Substitutions in a minibinder against the Kelch-like protein 41b BACK domain

The starting design was a 75-residue minibinder that laid two helices against the BACK domain of zebrafish Kelch-like protein 41b. Both helices rested on a largely helical, hydrophobic surface, with salt bridges adding to the interface.

Target sequence: CLAVFRLGLVLSVPRLAIAARDFIADRFETVSSEEEFLQLAPHELLALIGGDMLNVEKEEVVFESVMKWVRNDKANRVKSLAEAFDCIRFRLLPEKYFREKVE

Starting design: MTKEEKKQEFLKYLNILAERLGANFVRAGGSLDSYMYVIRFLGKSVLGDVATEKEIEAFEEKARQKFLKIFKENN

In silico complex, binder last:
Amino acid sequence: CLAVFRLGLVLSVPRLAIAARDFIADRFETVSSEEEFLQLAPHELLALIGGDMLNVEKEEVVFESVMKWVRNDKANRVKSLAEAFDCIRFRLLPEKYFREKVE
Amino acid sequence: MTKEEKKQEFLKYLNILAERLGANFVRAGGSLDSYMYVIRFLGKSVLGDVATEKEIEAFEEKARQKFLKIFKENN
């Protein structure tokens, strides 16, 4: 999935990248757990999570995937946090979720 | 990078994020309490291995003051 998505981006074949992203959107929780997800370049991550087709049952999954991705290489990836967070719909996240994570 | 260099770099980008997030929360009608839960999580997750608890608290307080300023300017 991700390999096809990344290939579409590298070769500038929008139809390929869009089709792969739409497929991933329905399976985002599973795909975001894959090793290759942690290897995404910042522009690839933003293209993946910034689409309207991302269909997650809980927005927490998107937030958690972004944090996992950043923590995998903080020195190089903290600069992308603001852009990635623009893609997260924080109004959909329950306050107790963050309360539990802090504690 | 040294631990101190990592801390300064992480703080730089966390402060940028905190400002943008604060503006977004205020615009969406989000509360200070909700904003601060996210800020505390970010501080711990990003700074926890490079900064002291006191330094993390300083980041959090700076973010609180930024939110309050944005809130006052927009309301």

The structures were computed rather than measured, so every effect on binding should be read as a prediction. Each trial changed the working design, meaning the best so far, and was compared with it. Residues named here with numbers above 60 belong to the target, and the rest to the binder.

Trial 1. We begin with L14V and Y37M. Binder L14 only grazed target L81, while Y37, on helix 2, lay against F98 and hydrogen-bonded to R99. The predicted effect was neutral, and the starting design stayed. M37 lost that bond but touched Y97, F98 and K101, suggesting that a long nonpolar chain could stand in for the ring.

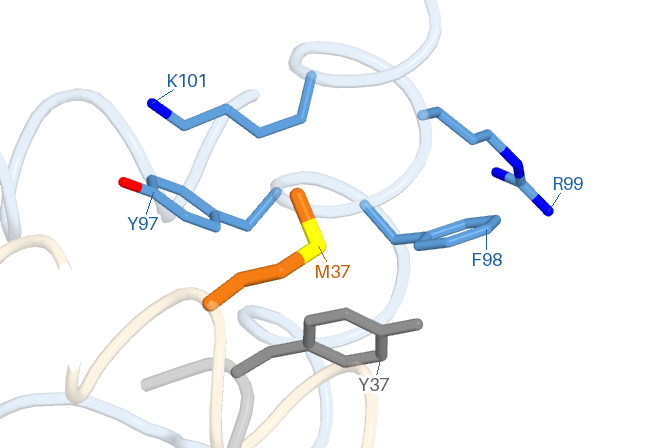
Y37M beside target Y97, F98, R99 and K101, with the old side chain gray, the new one orange and target residues blue. Dashes in these pictures mark polar contacts in a single prediction; some don't hold up in repeat predictions, and the text doesn't count them.

Trial 2. Next came D33R and V46D on helix 2, where D33 brushed target E95 and the V46 backbone hydrogen-bonded to K74. Again the predicted effect was neutral. R33 formed a salt bridge with E95 and D46 kept the backbone bond, but binder F10 lost its packing, perhaps offsetting the gain.

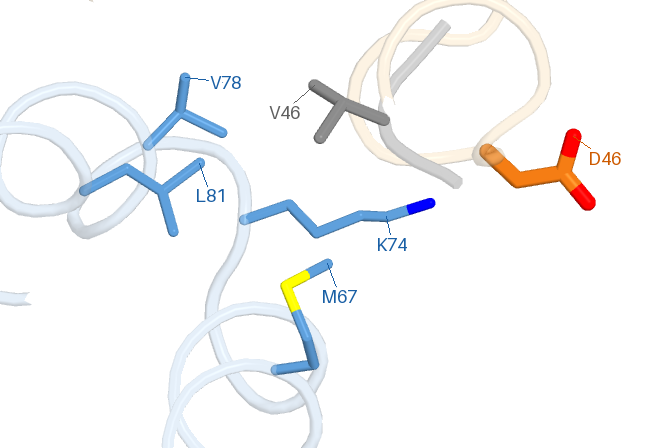
V46D among target M67, K74, V78 and L81.

Trial 3. Y13E and V38Q replaced a helix 1 ring on target V78 and K79 and a helix 2 valine on F90 and F98. The predicted effect was negative. The binder could not be placed reliably, so any explanation is tentative, but polar groups may have suited these greasy surfaces poorly.

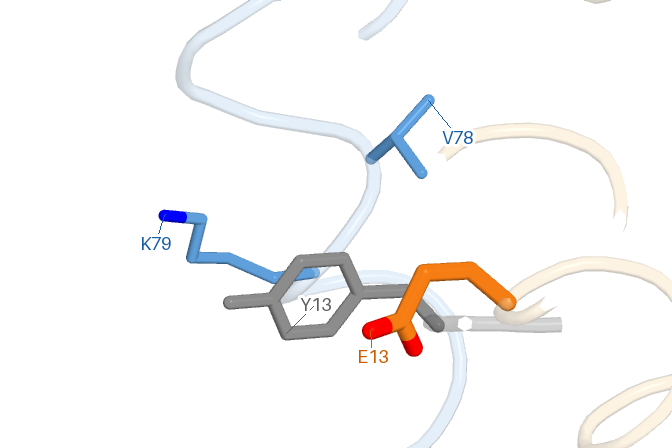
Y13E with target V78 and K79.

Trial 4. Y13M changed the same ring, while K44F removed a lysine that hydrogen-bonded to the target V102 backbone. This pair also had a negative predicted effect. The modeled placement was too uncertain to show why.

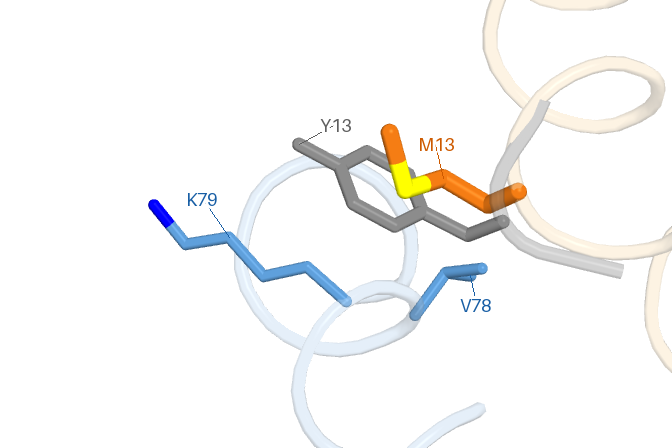
Y13M with target V78 and K79.

Trial 5. On helix 1, N24R and F25V altered neighbors that respectively skimmed target D86 and rested on F90. The predicted effect was negative, with no dependable binding geometry. Valine may have been too short to cover F90, although the arginine could also have contributed.

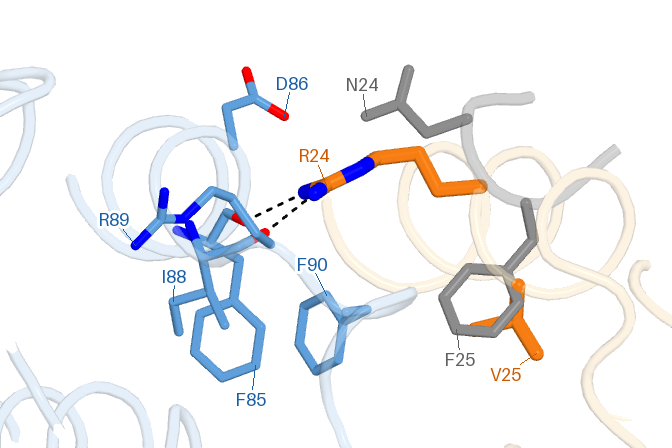
N24R and F25V with target F85, D86, I88, R89 and F90.

Trial 6. M1L came with F41I. M1 had no lasting target contact, whereas F41, on helix 2, nestled against F63, M67 and K101. The pair's predicted effect was negative. L1 stayed clear of the target and I41 reached only F63, so the smaller side chain probably underfilled this site.

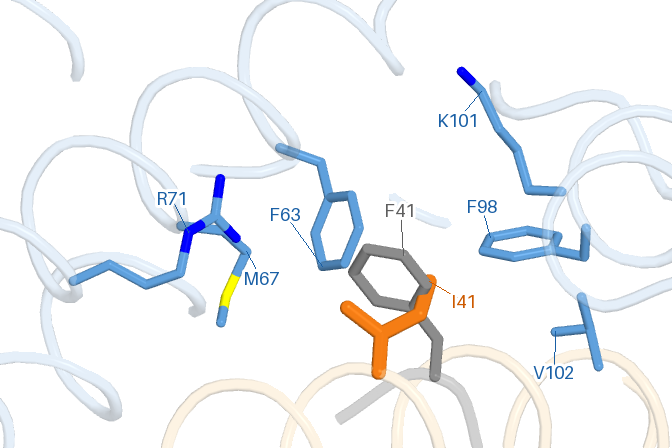
F41I with target residues including F63, M67 and K101.

Trial 7. E9L replaced a helix 1 glutamate without a steady partner, and R40K changed a helix 2 residue lying on target V102. Here the predicted effect was strongly positive, and both substitutions entered the working design. L9 settled onto A75 and V78, K40 kept the V102 contact, and Y37 reached V102 too. The added hydrophobic coverage seemed the likeliest cause, though neither substitution was tested alone.

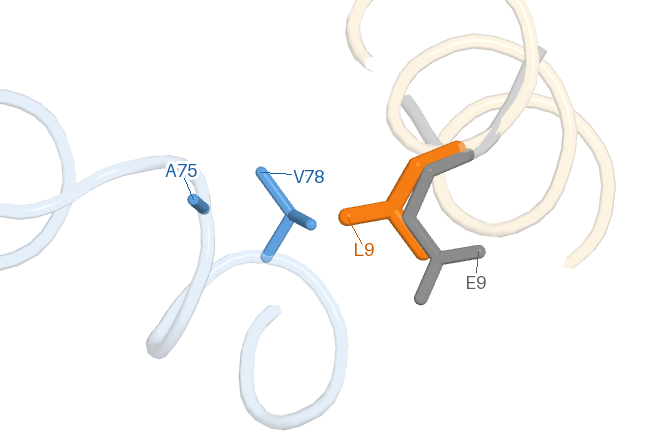
E9L beside target A75 and V78.

Trial 8. Y13D altered the ring on target V78 and K79, and L42F enlarged a helix 2 residue touching M67 and F85. A strongly negative predicted effect followed. D13 bonded to the K79 backbone and F42 added F63 and L81, but L9 lost its packing and L17 left F85. The extra bulk may have displaced helix 1, or aspartate may have sat poorly beside V78.

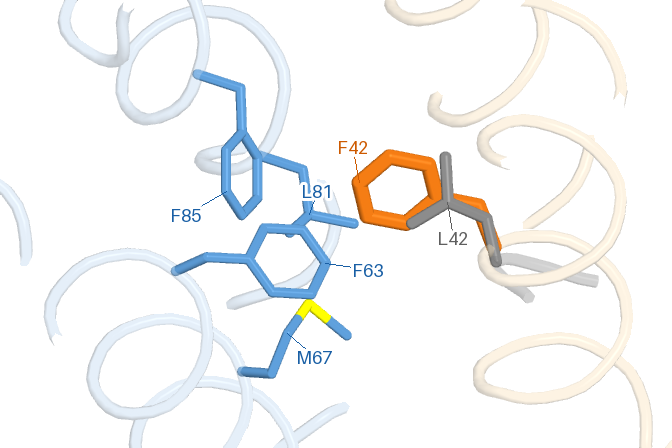
L42F among target F63, M67, L81 and F85.

Trial 9. Y13W and F25I changed two helix 1 rings, one on target V78 and K79, the other on F90. Their predicted effect was negative. W13 kept its partners, but I25 lost hold of the target and L9 slipped off V78. As with valine earlier, a branched chain at position 25 may have lacked the reach.

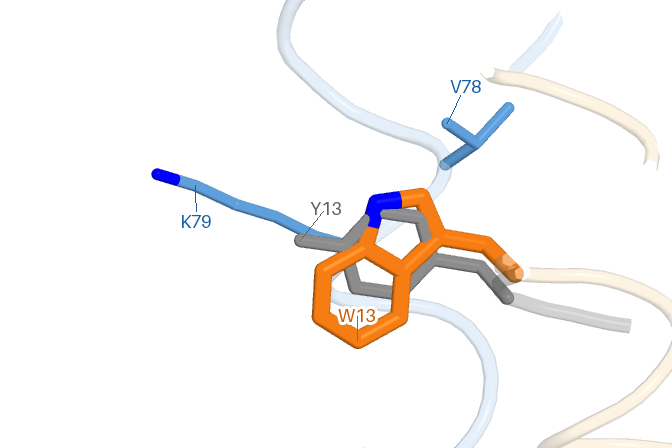
Y13W beside target V78 and K79.

Trial 10. F25W enlarged the ring on target F90, while Y37A removed one now spanning E95, F98, R99 and V102. The predicted effect came out negative. W25 still met F90, although V38 no longer did, and A37 retained only F98. Since methionine had been tolerated at position 37, lost length was a plausible cause.

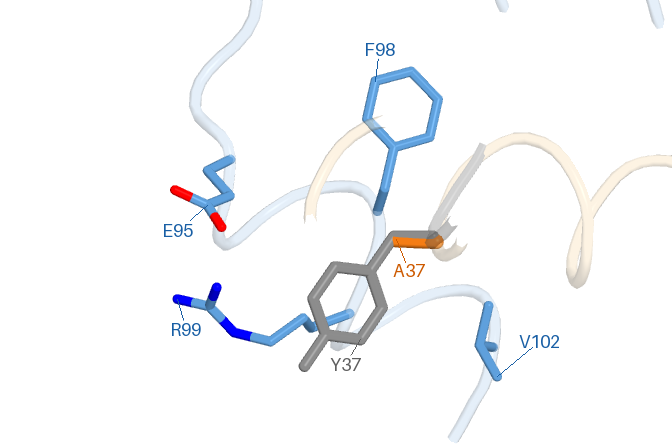
Y37A with target E95, F98, R99 and V102.

Trial 11. L17I and V38L reshaped two aliphatic residues, the first against target L81, A82 and F85, the second against F90 and F98. Together they had a negative predicted effect. Both kept their partners and L38 added F63, while Y37 left V102 and binder D33 approached the like-charged E95. Small shifts in fit may have been responsible.

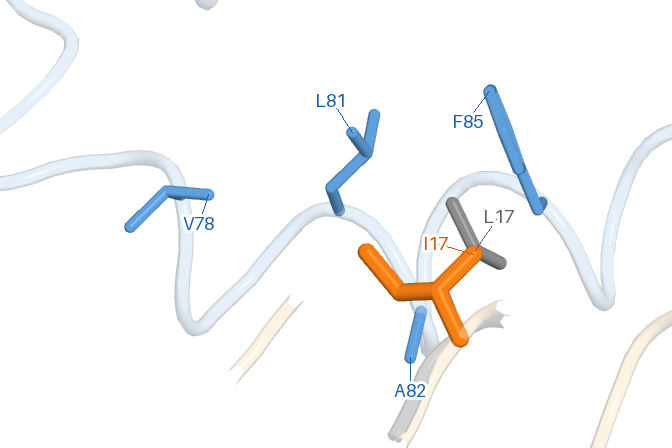
L17I among target V78, L81, A82 and F85.

Trial 12. F41Y added a hydroxyl to the ring on target F63, M67 and K101, and A58E changed a helix 3 residue without steady target contact. The predicted effect was negative. Y41 retained those partners and gained F98, while E58 gained none, so the contacts did not explain the result.

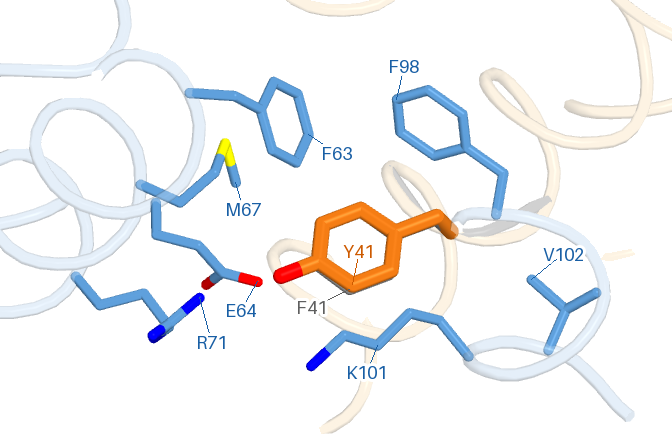
F41Y with target residues including F63, M67, F98 and K101.

Trial 13. F10Y modified a helix 1 ring on target K74, A75 and V78, and S34H replaced a helix 2 serine hydrogen-bonded to E95. The predicted effect was positive, and both were carried forward. Y10 stayed on K74 and V78, while H34 lay against P94 and E95 and bonded to the L93 backbone. Histidine's ability to both pack and hydrogen-bond may have suited this target loop, though tyrosine's share was unresolved.

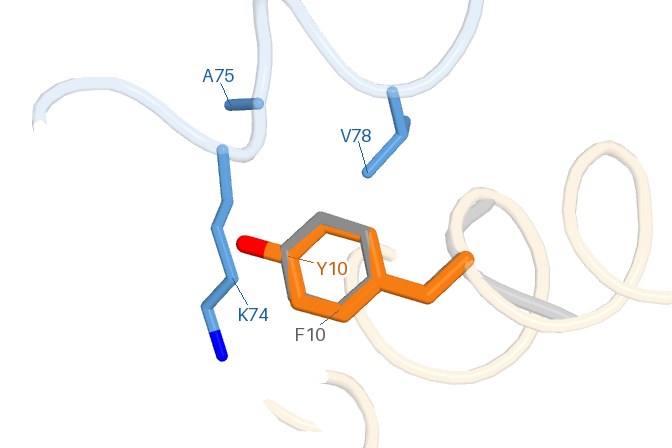
F10Y beside target K74, A75 and V78.

Trial 14. H34A trimmed that loop-contacting histidine, and F41Y revisited the ring on target F63, M67 and K101. This combination's predicted effect was negative. Y41 kept those contacts, but A34 touched only E95. Losing the loop contacts probably mattered, although the hydroxyl could not be excused.

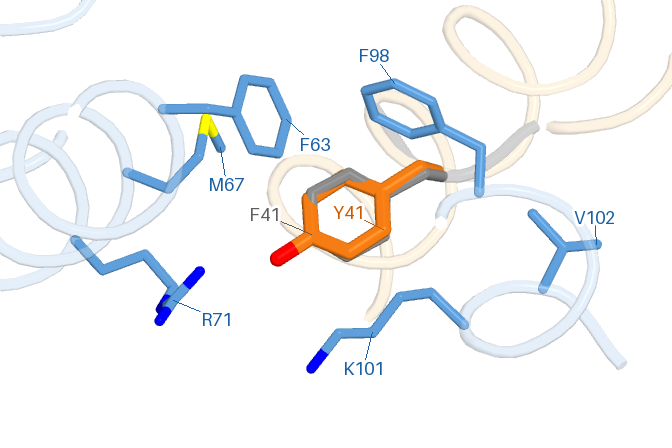
F41Y with target residues including F63, M67 and K101.

Trial 15. M1R changed a terminal residue that grazed target A75, and L21M a helix 1 leucine then on F85 and F90. The predicted effect was strongly negative. R1 made only glancing contacts and M21 kept just F90, while H34 lost L93 and P94, and Y37 lost F98. Leucine's branched shape may have helped seat both helices.

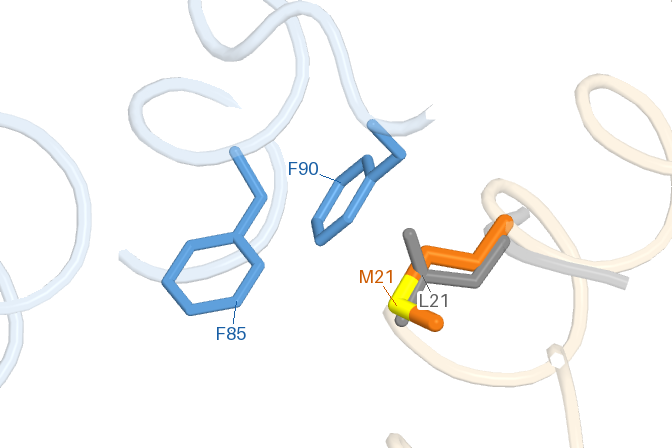
L21M beside target F85 and F90.

Trial 16. Y10D replaced the ring on target K74 and V78, and H34F the histidine bonded to the L93 backbone. Once more the predicted effect was negative. D10 formed a salt bridge with K74 but left V78, and F34 packed more widely without the hydrogen bond. Apparently the new contacts did not repay those losses.

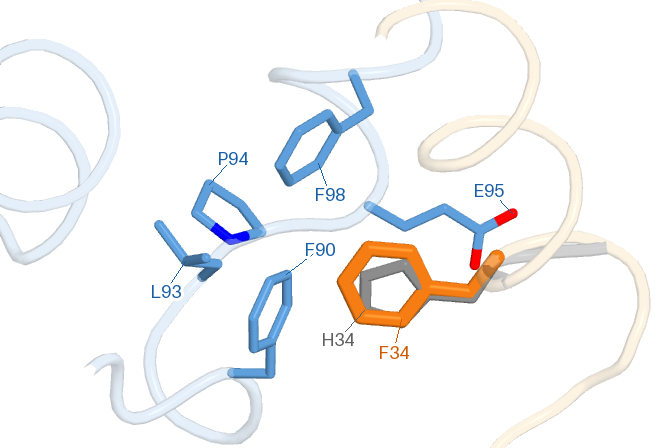
H34F with target F90, L93, P94, E95 and F98.

Trial 17. G30L added a side chain at a loop position with no steady partner, and V46I lengthened the residue whose backbone bonded to target K74. With a positive predicted effect, both joined the working design. L30 reached F90, I46 kept its bond while packing against M67 and K74, and the binder S45 backbone bonded to R71. Either substitution, or both, may have helped by extending the hydrophobic interface.

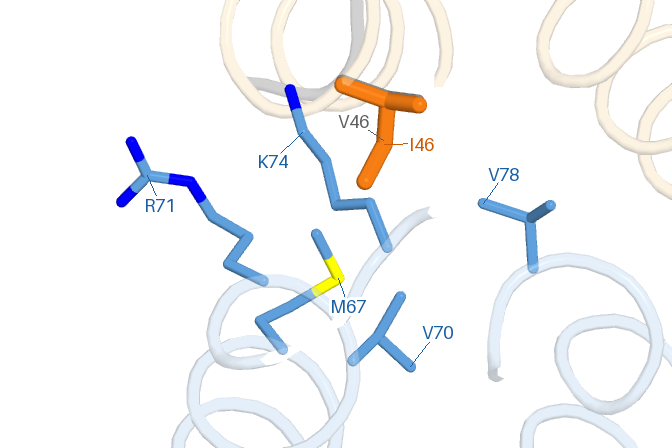
V46I among target M67, V70, R71, K74 and V78.

Trial 18. Y13H changed the ring on target V78 and K79, and F41Y the one on F63, M67 and K101. The predicted effect was neutral, and neither was kept. Both rings held their partners. Y41 also bonded to R71 as S45 lost its own bond there, possibly an even trade.

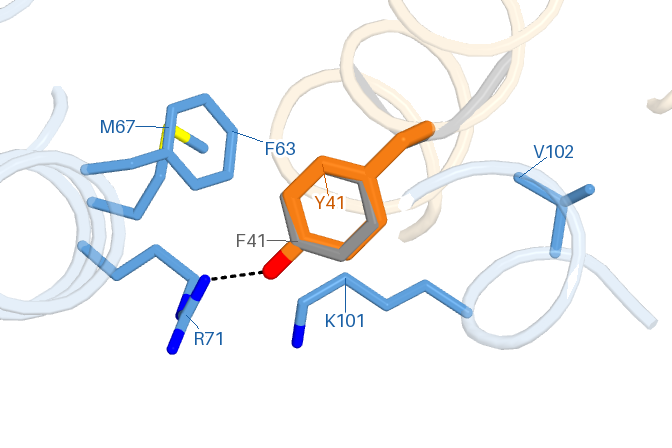
F41Y with target F63, M67, R71, K101 and V102.

Trial 19. Y13H, again at target V78 and K79, was paired with D33T, which removed a negative charge near E95. The predicted effect was neutral, leaving the working design unchanged. H13 preserved the packing and T33 rested on E95, suggesting that a smaller ring sufficed and that the repulsion had cost little.

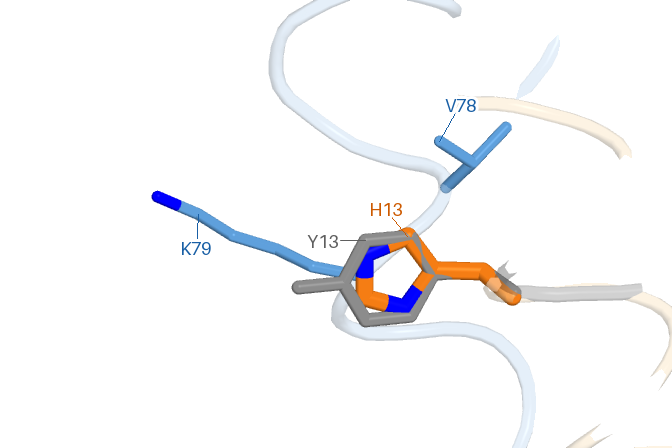
Y13H beside target V78 and K79.

The best design in the series came from trial 17 and carried E9L, F10Y, G30L, S34H, R40K and V46I. Relative to the start, their combined predicted effect was strongly positive, and the interface was modeled with confidence.

Final design: MTKEEKKQLYLKYLNILAERLGANFVRAGLSLDHYMYVIKFLGKSILGDVATEKEIEAFEEKARQKFLKIFKENN

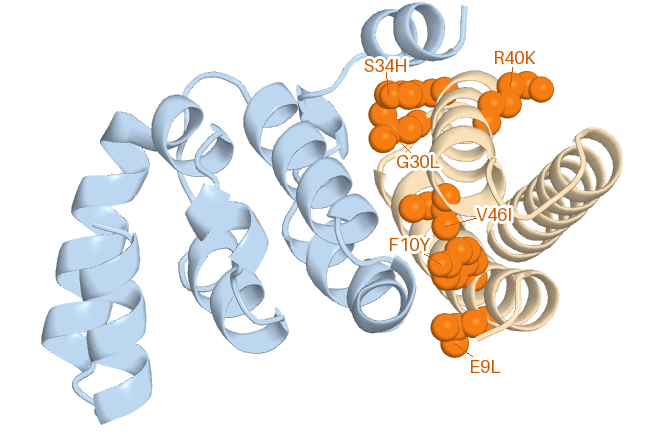
The final complex, with the target pale blue, the binder pale orange and side chains that differ from the start as orange spheres.

So what did this target want from a binder? The predictions favored broad, closely fitted hydrophobic coverage. On helix 1, that meant leucine at 9 and rings at 10 and 13 around target V78, leucines at 17 and 21 across F85 and F90, and phenylalanine at 25 on F90, joined by a loop leucine at 30. On helix 2, they favored histidine at 34 for the target's loop backbone, a long side chain at 37 and valine at 38 over F98, and F41, L42 and I46 around M67. Binder R20 and D49 supplied salt bridges to target D86 and K74.

Because substitutions came in pairs, the cautions are inferences. The predictions argued against acidic residues at 10 and 13, smaller aliphatic residues at 25 and 41, alanine at 34 and 37, extra bulk at 38 and 42, and even conservative replacements at 17 and 21. Variants whose substitutions made new salt bridges brought no predicted gain, while the favored ones extended the packing and largely preserved what was already there.